A leucine on one helix of the target lies at the middle of this binding site, with a glutamate along the helix to one side and a lysine and a loop histidine to the other. The target is a Staphylococcus protein annotated as genomic island nu Sa alpha2, possibly a single domain of it, and the binder is a 92-residue minibinder. Every structure and outcome here is a computer prediction, and none has been measured.

Target sequence: MLEDKNDIRLLYQSVQELASEMGQNQLNTKTVSLIFLEMDLKYSIFEEVQANFLKYIAHKNSDEIIYSDLVEIINSALPTDRELSSLIINQIIVGFANNYYPILKETASNIISEEGHTIYKHFNPKNLDD

Starting binder: SEEEKLKAAFTKLNRLIDYYDAIVAPALIARVLEEKGDKKKDELLDLFDEALKEHQEIRKRAEKLEEDPNATVEQVKKLIEKEKKLIRKVEN

Predicted structure:
């Protein structure tokens, strides 16, 4: 069943289909665990980020959440020889806002807005040289 | 057979580990976030951290036993009882 490589492929494909139906895209992560799976990050790394986000936010209001602190929590959980792009780090933060920690949604909204502006600049010829 | 008993024991252990991950840990996280008193919230955070460490050690030992050709049913049952005890501690 889940021991067959082809069954695992179908399970993975099913998760991707569901995430797409939920509205997941490059900017707005709906299934944060899927990011860890796709990046080949061990479950214990997911747990470390989840736990340290919890500790960080436990006594805070949303306006006390600092983006660079969240980035540092993620980076501190990674193996020494692994680095993630800012796009992937942002997807993780957005995903935790959607799946576990609604207090992060303001930060997530700002991330989505800024990445949307970057994409717009890329496709606008007048902005290509900026 | 002994091999069938070992496989059944691993199945039970892995179901308990999955239950912790899917139900117990999220419920404890929710309790932390819902708690308004700083002292009680810190007590719940300490419980979460302590329980996570114990759970991770049980999972790590379970993974090693799955790769060990000499693993015994008794070794797996010992981990089953440890995980059950952990779940009870967190849910109380």
């Amino acid at each position: 069943m889940l021991e067959d490589k082809n069954d695992i492929r179908l399970l993975y494909q099913s998760v991707q289909e569901l995430a797409s139906e939920m509205g997941q895209n490059q900017l707005n992560t709906k299934t944060v665990s899927l990011i860890f799976l796709e990046m080949d990050l061990k479950y214990s790394i997911f747990e470390e980020v989840q736990a340290n986000f919890l500790k960080y936010i436990a006594h805070k209001n949303s306006d006390e959440i600092i983006y660079s602190d969240l980035v540092e929590i993620i980076n501190s959980a990674l193996p020494t020889d692994r680095e993630l792009s800012s796009l992937i780090i942002n997807q993780i933060i957005v995903g935790f806002a959607n799946n576990y920690y609604p207090i992060l949604k303001e930060t997530a909204s700002n991330i989505i807005s800024e990445e949307g502006h970057t994409i717009y600049k890329h496709f606008n010829p007048k902005n290509l040289d900026d | 057979s002994e091999e069938e008993k070992l496989k059944a024991a691993f199945t039970k252990l892995n179901r308990l580990i999955d239950y912790y991950d899917a139900i117990v840990a999220p419920a404890l996280i929710a309790r932390v976030l819902e708690e308004k008193g700083d002292k009680k919230k810190d007590e719940l955070l300490d419980l979460f951290d302590e329980a996570l460490k114990e759970h991770q050690e049980i999972r790590k030992r379970a993974e090693k036993l799955e790769e060990d050709p000499n693993a015994t049913v008794e070794q797996v049952k010992k981990l089953i009882e440890k995980e059950k005890k952990l779940i009870r501690k967190v849910e109380n």

That leucine is the target's Leu54, covered by Ile29, Val32 and Leu33 from the binder's first helix and by Leu45 and Phe48 from its second. On one flank, the binder's Gln56 and Arg59 engage the target's Glu47. On the other, the binder's Asp49 pairs with the target's Lys55, while its Asp38, Lys41 and Asp42 gather around the target's His59. Each design below makes its swaps in the best design so far.

The L33V/K41I variant, set against the starting design, is predicted to be a weaker binder. The binder's Leu33 reaches the target's Leu54, Ile57 and Tyr101, whereas the shorter valine reaches only Tyr101. Isoleucine at 41 still rests on the target's Ala58, but gives up the lysine's hydrogen bond to that residue's backbone and its contact with His59. Either loss could account for the decline.

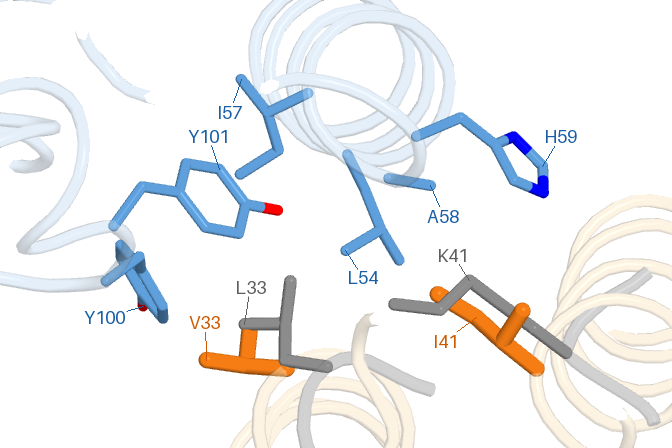
L33V/K41I near the target's Leu54, Ile57, Ala58, His59 and Tyr101, with old side chains in gray, new ones in orange and target residues in blue. Only one of the repeated predictions is pictured each time, with dashes for its possible hydrogen bonds; the text counts only contacts that most of the models share.

K41Y/L45W versus the best design so far: far weaker in the prediction. The binder's Lys41 and Leu45 normally lie along the target's Leu54, Lys55, Ala58 and His59. With aromatic rings in both places, no reliable bound arrangement emerges. Crowding is plausible, but there are no new contacts to check it against.

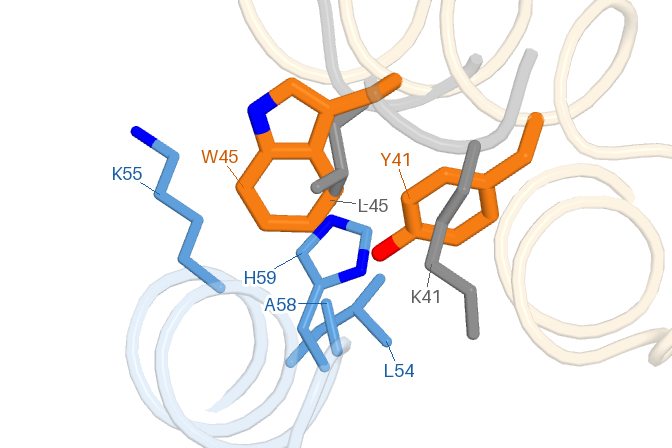
K41Y/L45W with the target's Leu54, Lys55, Ala58 and His59.

Taken as a pair, D21Y/D49Q appears to disfavor predicted binding. Tyrosine at 21 removes a negative charge near the target's Glu47, hydrogen-bonds to it and keeps contact with Tyr43. Glutamine at 49, however, gives up the salt bridge to the target's Lys55 and only grazes it. The lost charge pair may outweigh the new bond, or the ring may itself fit poorly.

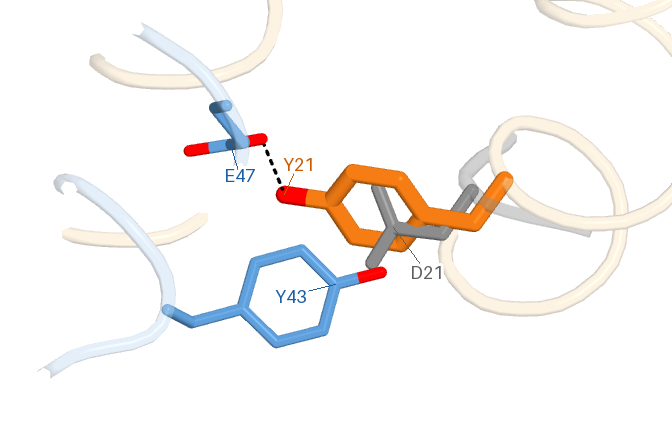
D21Y beside the target's Tyr43 and Glu47.

With D38N, the binder's predicted affinity holds steady. Asparagine stays against the target's His59 without the aspartate's hydrogen bond, suggesting that neither the bond nor the charge matters much here. The starting design remains the best so far.

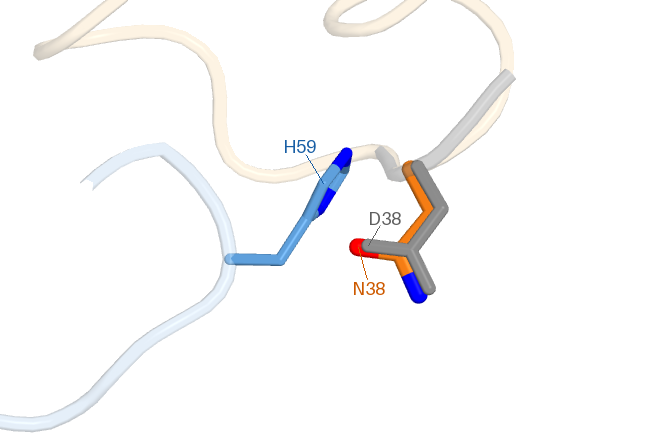
D38N beside the target's His59.

The L33R variant is expected to bind more weakly than the best design so far. Arginine finds a hydrogen bond to the backbone of the target's Tyr100 but abandons the leucine's contacts with Leu54, Ile57 and Tyr101. A polar link at the edge seems a poor trade for covering this hydrophobic patch.

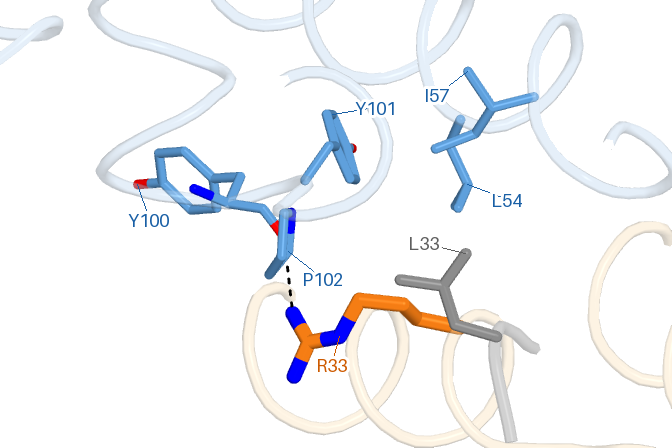
L33R among the target's Leu54, Ile57, Tyr100 and Tyr101.

D21P against the best design so far: stronger, by prediction. The binder's Asp21 rests on the target's Tyr43, close to the like charge of Glu47. Proline only brushes Tyr43, and the binder's Asp49 loses its packing on the target's Lys55 while keeping the salt bridge. With no contact gained, relief of repulsion is the likeliest explanation, though proline may also alter the local helix. D21P is carried forward.

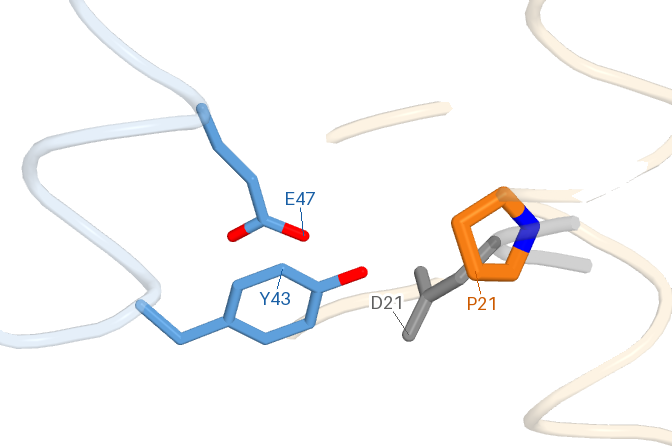
D21P beside the target's Tyr43 and Glu47.

Taken on its own, A9V appears neutral for predicted binding. Neither alanine nor valine at this first-helix position makes lasting contact with the target, so the added bulk has nothing to engage. The swap is not kept.

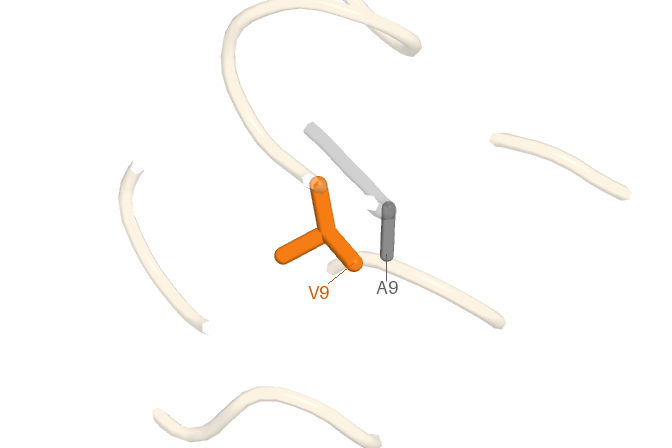
A9V, with no target residue close enough to be drawn.

When L52F is introduced, predicted affinity falls. The binder's Leu52 lies against the target's Glu47, and phenylalanine extends that contact to Ala51. Nearby, the target's Lys55 loses touch with the binder's Leu45 and settles against Asp49 again. The ring may disturb the fit of the second helix, although the contacts give no clear cause.

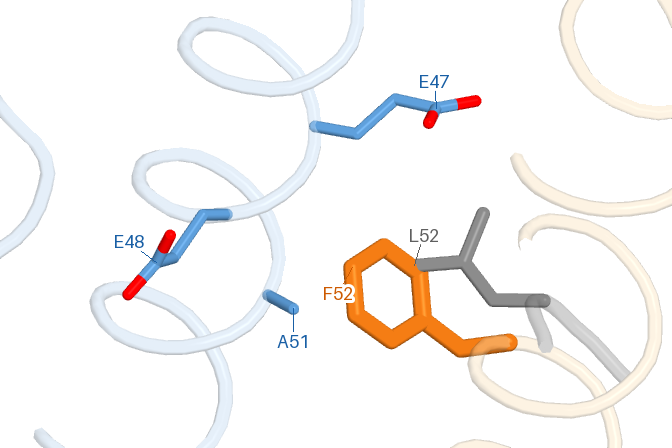
L52F near the target's Glu47, Glu48 and Ala51.

The L45Y variant is modelled as roughly equivalent to the best design so far. Tyrosine keeps the leucine's contacts with the target's Leu54 and Lys55, loses Ala58 and hydrogen-bonds to the backbone of Ala51. The binder's Asp49 also loses its salt bridge to Lys55. Gains and losses may cancel, and Leu45 stays.

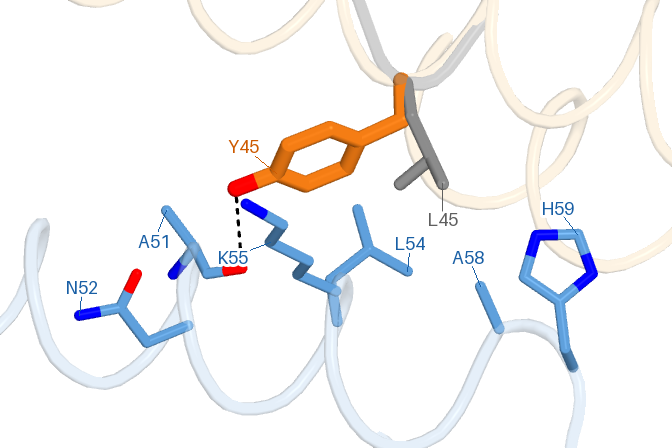
L45Y with the target's Ala51, Leu54, Lys55 and Ala58.

A25R compared with the best design so far: predicted to be stronger. The binder's Ala25 has no steady contact, but arginine is long enough to lie against the target's Glu47 and form a salt bridge. That pairing probably more than repays the loss of contact between the binder's Leu45 and the target's Lys55. A25R joins D21P in the best design so far.

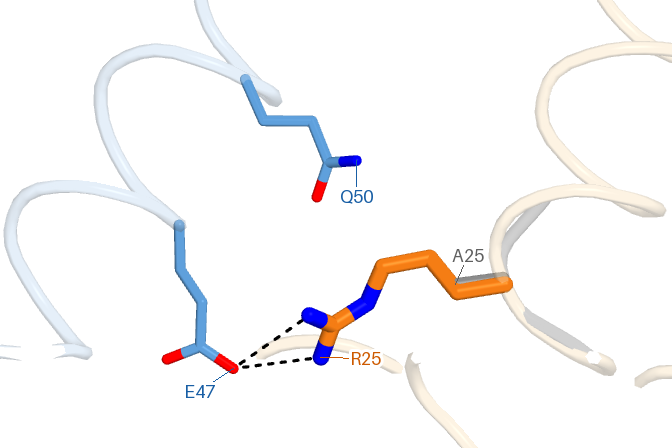
A25R near the target's Glu47 and Gln50.

Taken together, R25E/D38E appears to work against binding in the model. Glutamate at 25 loses the target's Glu47 and only skims Gln50, and the binder's Ile29 and Leu52 lose their contacts with the target's Gln50 and Glu47, respectively. Glutamate at 38 hydrogen-bonds to the target's His59. The charge reversal beside Glu47 is the likelier culprit, though the swaps are not separated.

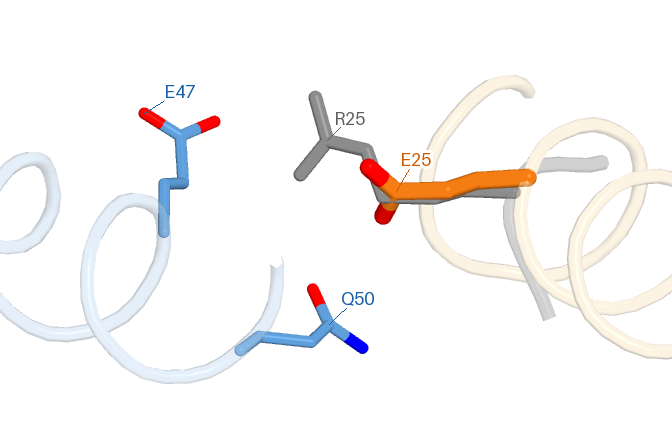
R25E near the target's Glu47 and Gln50.

D38N, now made in the design carrying Pro21 and Arg25, leaves predicted affinity about level. This time asparagine both rests on the target's His59 and hydrogen-bonds to it, and the binder's Pro26 meets the target's Tyr100. The same outcome with or without that bond suggests it counts for little. Asp38 is retained.

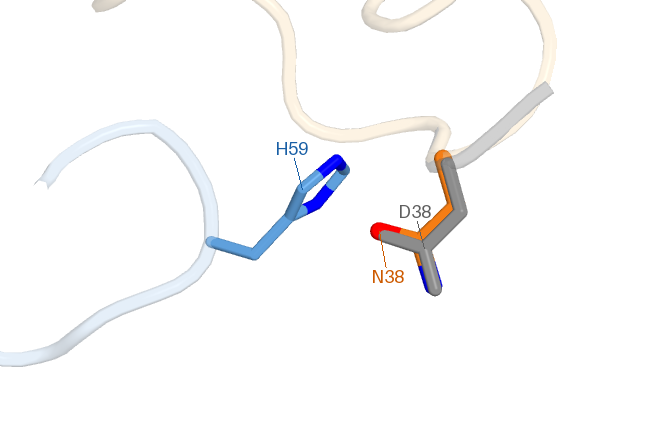
D38N next to the target's His59.

The I23T/F48Y variant is a stronger predicted binder than the best design so far. Position 23 makes no lasting target contact as either residue. Tyrosine at 48 covers the target's Ala51 and Leu54 just as phenylalanine does, and the binder's Leu45 regains the target's Lys55. These small differences do not clearly explain the gain, and neither swap can claim it alone. Both are carried forward.

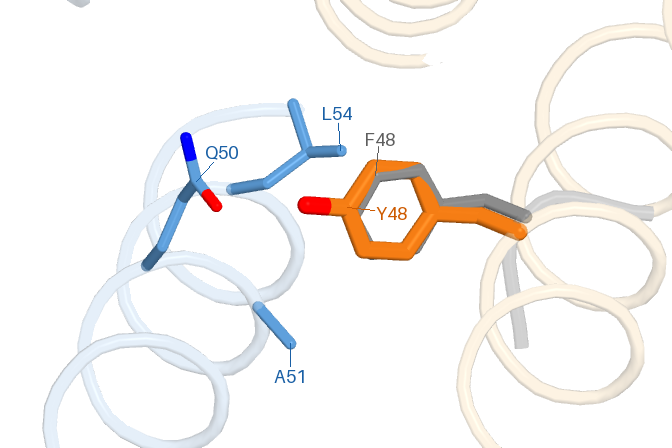
F48Y near the target's Gln50, Ala51 and Leu54.

L52F/H55P versus the best design so far: far weaker, as computed. Phenylalanine again touches the target's Glu47 and Ala51, and the binder's Leu45 again loses the target's Lys55. The binder's His55 only grazes Glu47, so little direct contact disappears with it. Proline lacks the backbone NH that a helix uses for hydrogen bonding, and here it may distort the stretch carrying the binder's Gln56 and Arg59, compounding a swap already unfavorable alone.

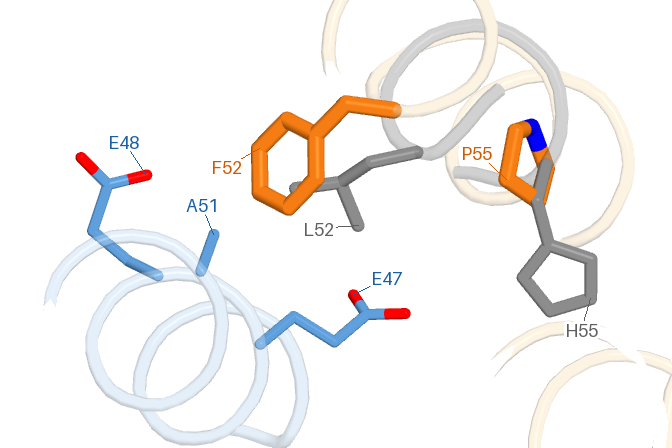
L52F/H55P near the target's Glu47, Glu48 and Ala51.

By itself, K41E appears to disfavor predicted binding strongly. Glutamate still touches the target's Ala58 and hydrogen-bonds to His59, but it cannot donate the lysine's bond to the Ala58 backbone. The binder shifts, its Leu33 leaving the target's Tyr101 and its Asp38 leaving His59. Another acid beside the binder's Asp38 and Asp42 may unsettle this end of the interface.

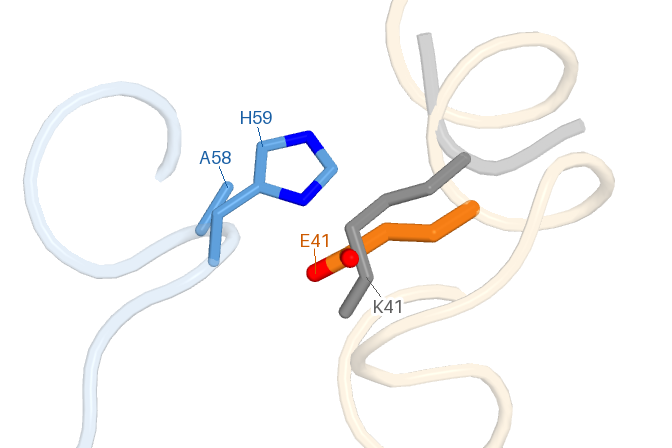
K41E beside the target's Ala58 and His59.

With R25A, predicted affinity drops sharply. The arginine's packing and salt bridge with the target's Glu47 are removed, and the binder no longer docks convincingly. This supports Arg25 as an anchor, although earlier designs dock with alanine here, so the size of the loss may depend on the swaps adopted since.

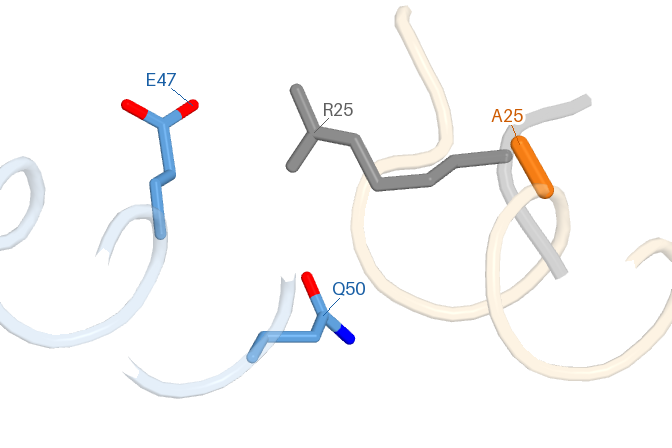
R25A near the target's Glu47 and Gln50.

The I29L/L45W variant is predicted to bind far more weakly than the best design so far. The binder's Ile29 normally spans the target's Gln50, Leu54 and Tyr101, while Leu45 covers Leu54 from the other helix. With both changed, no dependable complex forms. Tryptophan at 45 is shared with an earlier design that also fails to dock, which makes it suspect, but it is never tested alone. Since tyrosine is tolerated there, any problem would lie with the larger double ring.

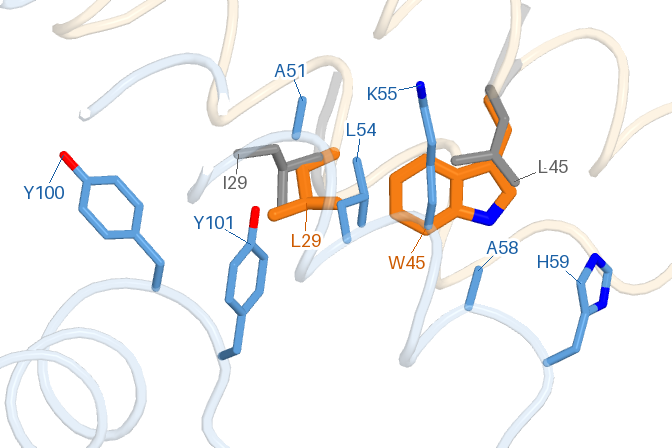
I29L/L45W laid onto the earlier design's pose, with the target's Leu54, Lys55, Ala58 and Tyr101.

R25Y/L33F against the best design so far: much weaker in the model. The swaps remove the charge paired with the target's Glu47 and put a rigid ring where leucine meets the target's Leu54, Ile57 and Tyr101. The binder's placement becomes uncertain. Losing Arg25 could be enough, as R25A shows, so this says little about phenylalanine at 33.

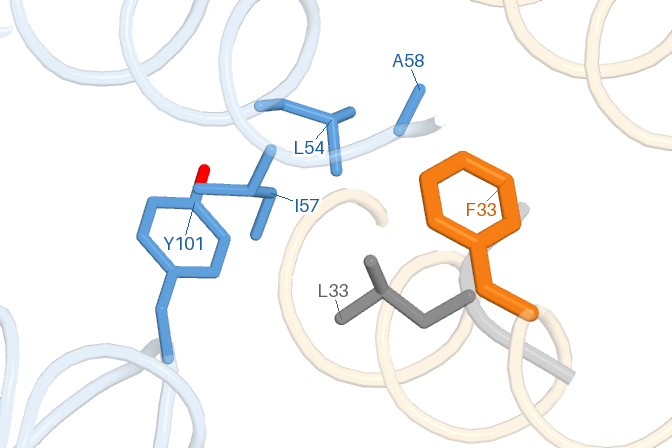
L33F near the target's Leu54, Ile57, Ala58 and Tyr101.

Taken alone, P21W appears to be very unfavorable for predicted binding. Tryptophan rests on the target's Tyr43 and hydrogen-bonds to it, where proline hardly touches. Yet the binder's Arg25 leaves the target's Glu47 and bonds to Gln50 instead. The large ring seems to gain its own contacts at the cost of a more valuable salt bridge.

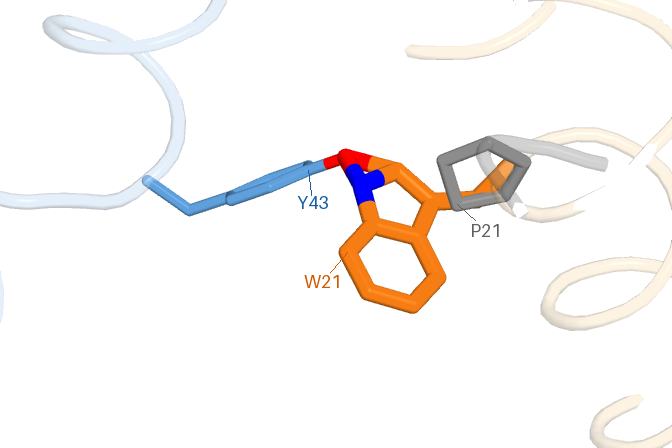
P21W beside the target's Tyr43.

The best design overall carries D21P/I23T/A25R/F48Y. It is predicted to bind far better than the starting design, and its interface is modelled with confidence.

Final binder: SEEEKLKAAFTKLNRLIDYYPATVRPALIARVLEEKGDKKKDELLDLYDEALKEHQEIRKRAEKLEEDPNATVEQVKKLIEKEKKLIRKVEN

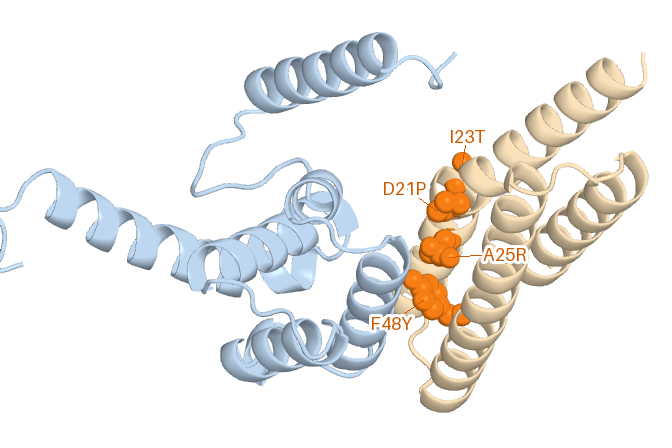
The whole final complex, with the target in pale blue, the binder in pale orange and side chains that differ from the start as orange spheres.

The predictions favor a hydrophobic cover over the target's Leu54, supplied by the binder's Ile29, Val32, Leu33, Leu45 and Tyr48, the last adopted together with Thr23. Leucine fares best of the residues tried at 33, where it also reaches the target's Ile57 and Tyr101. Position 45 accepts leucine or tyrosine.

Around the target's Glu47, they favor positive charge from the binder's Arg25 and Arg59, supported by Leu52 and Gln56, with a compact, uncharged residue such as proline at 21. At the other end, they favor Lys41 on the binder, bonding to the backbone of the target's Ala58. The binder's Asp42 and Asp49 remain paired with the target's His59 and Lys55, though neither is tested alone, and position 38 takes aspartate or asparagine equally well.

The predictions argue against acids at binder positions 21, 25 and 41, arginine at 33, tryptophan at 21 and phenylalanine at 52. On the less certain evidence of paired swaps, tryptophan at 45 and proline at 55 are also best avoided. Added contacts are worth having only if the cover on the target's Leu54 and the bonds to its Glu47 and Ala58 survive.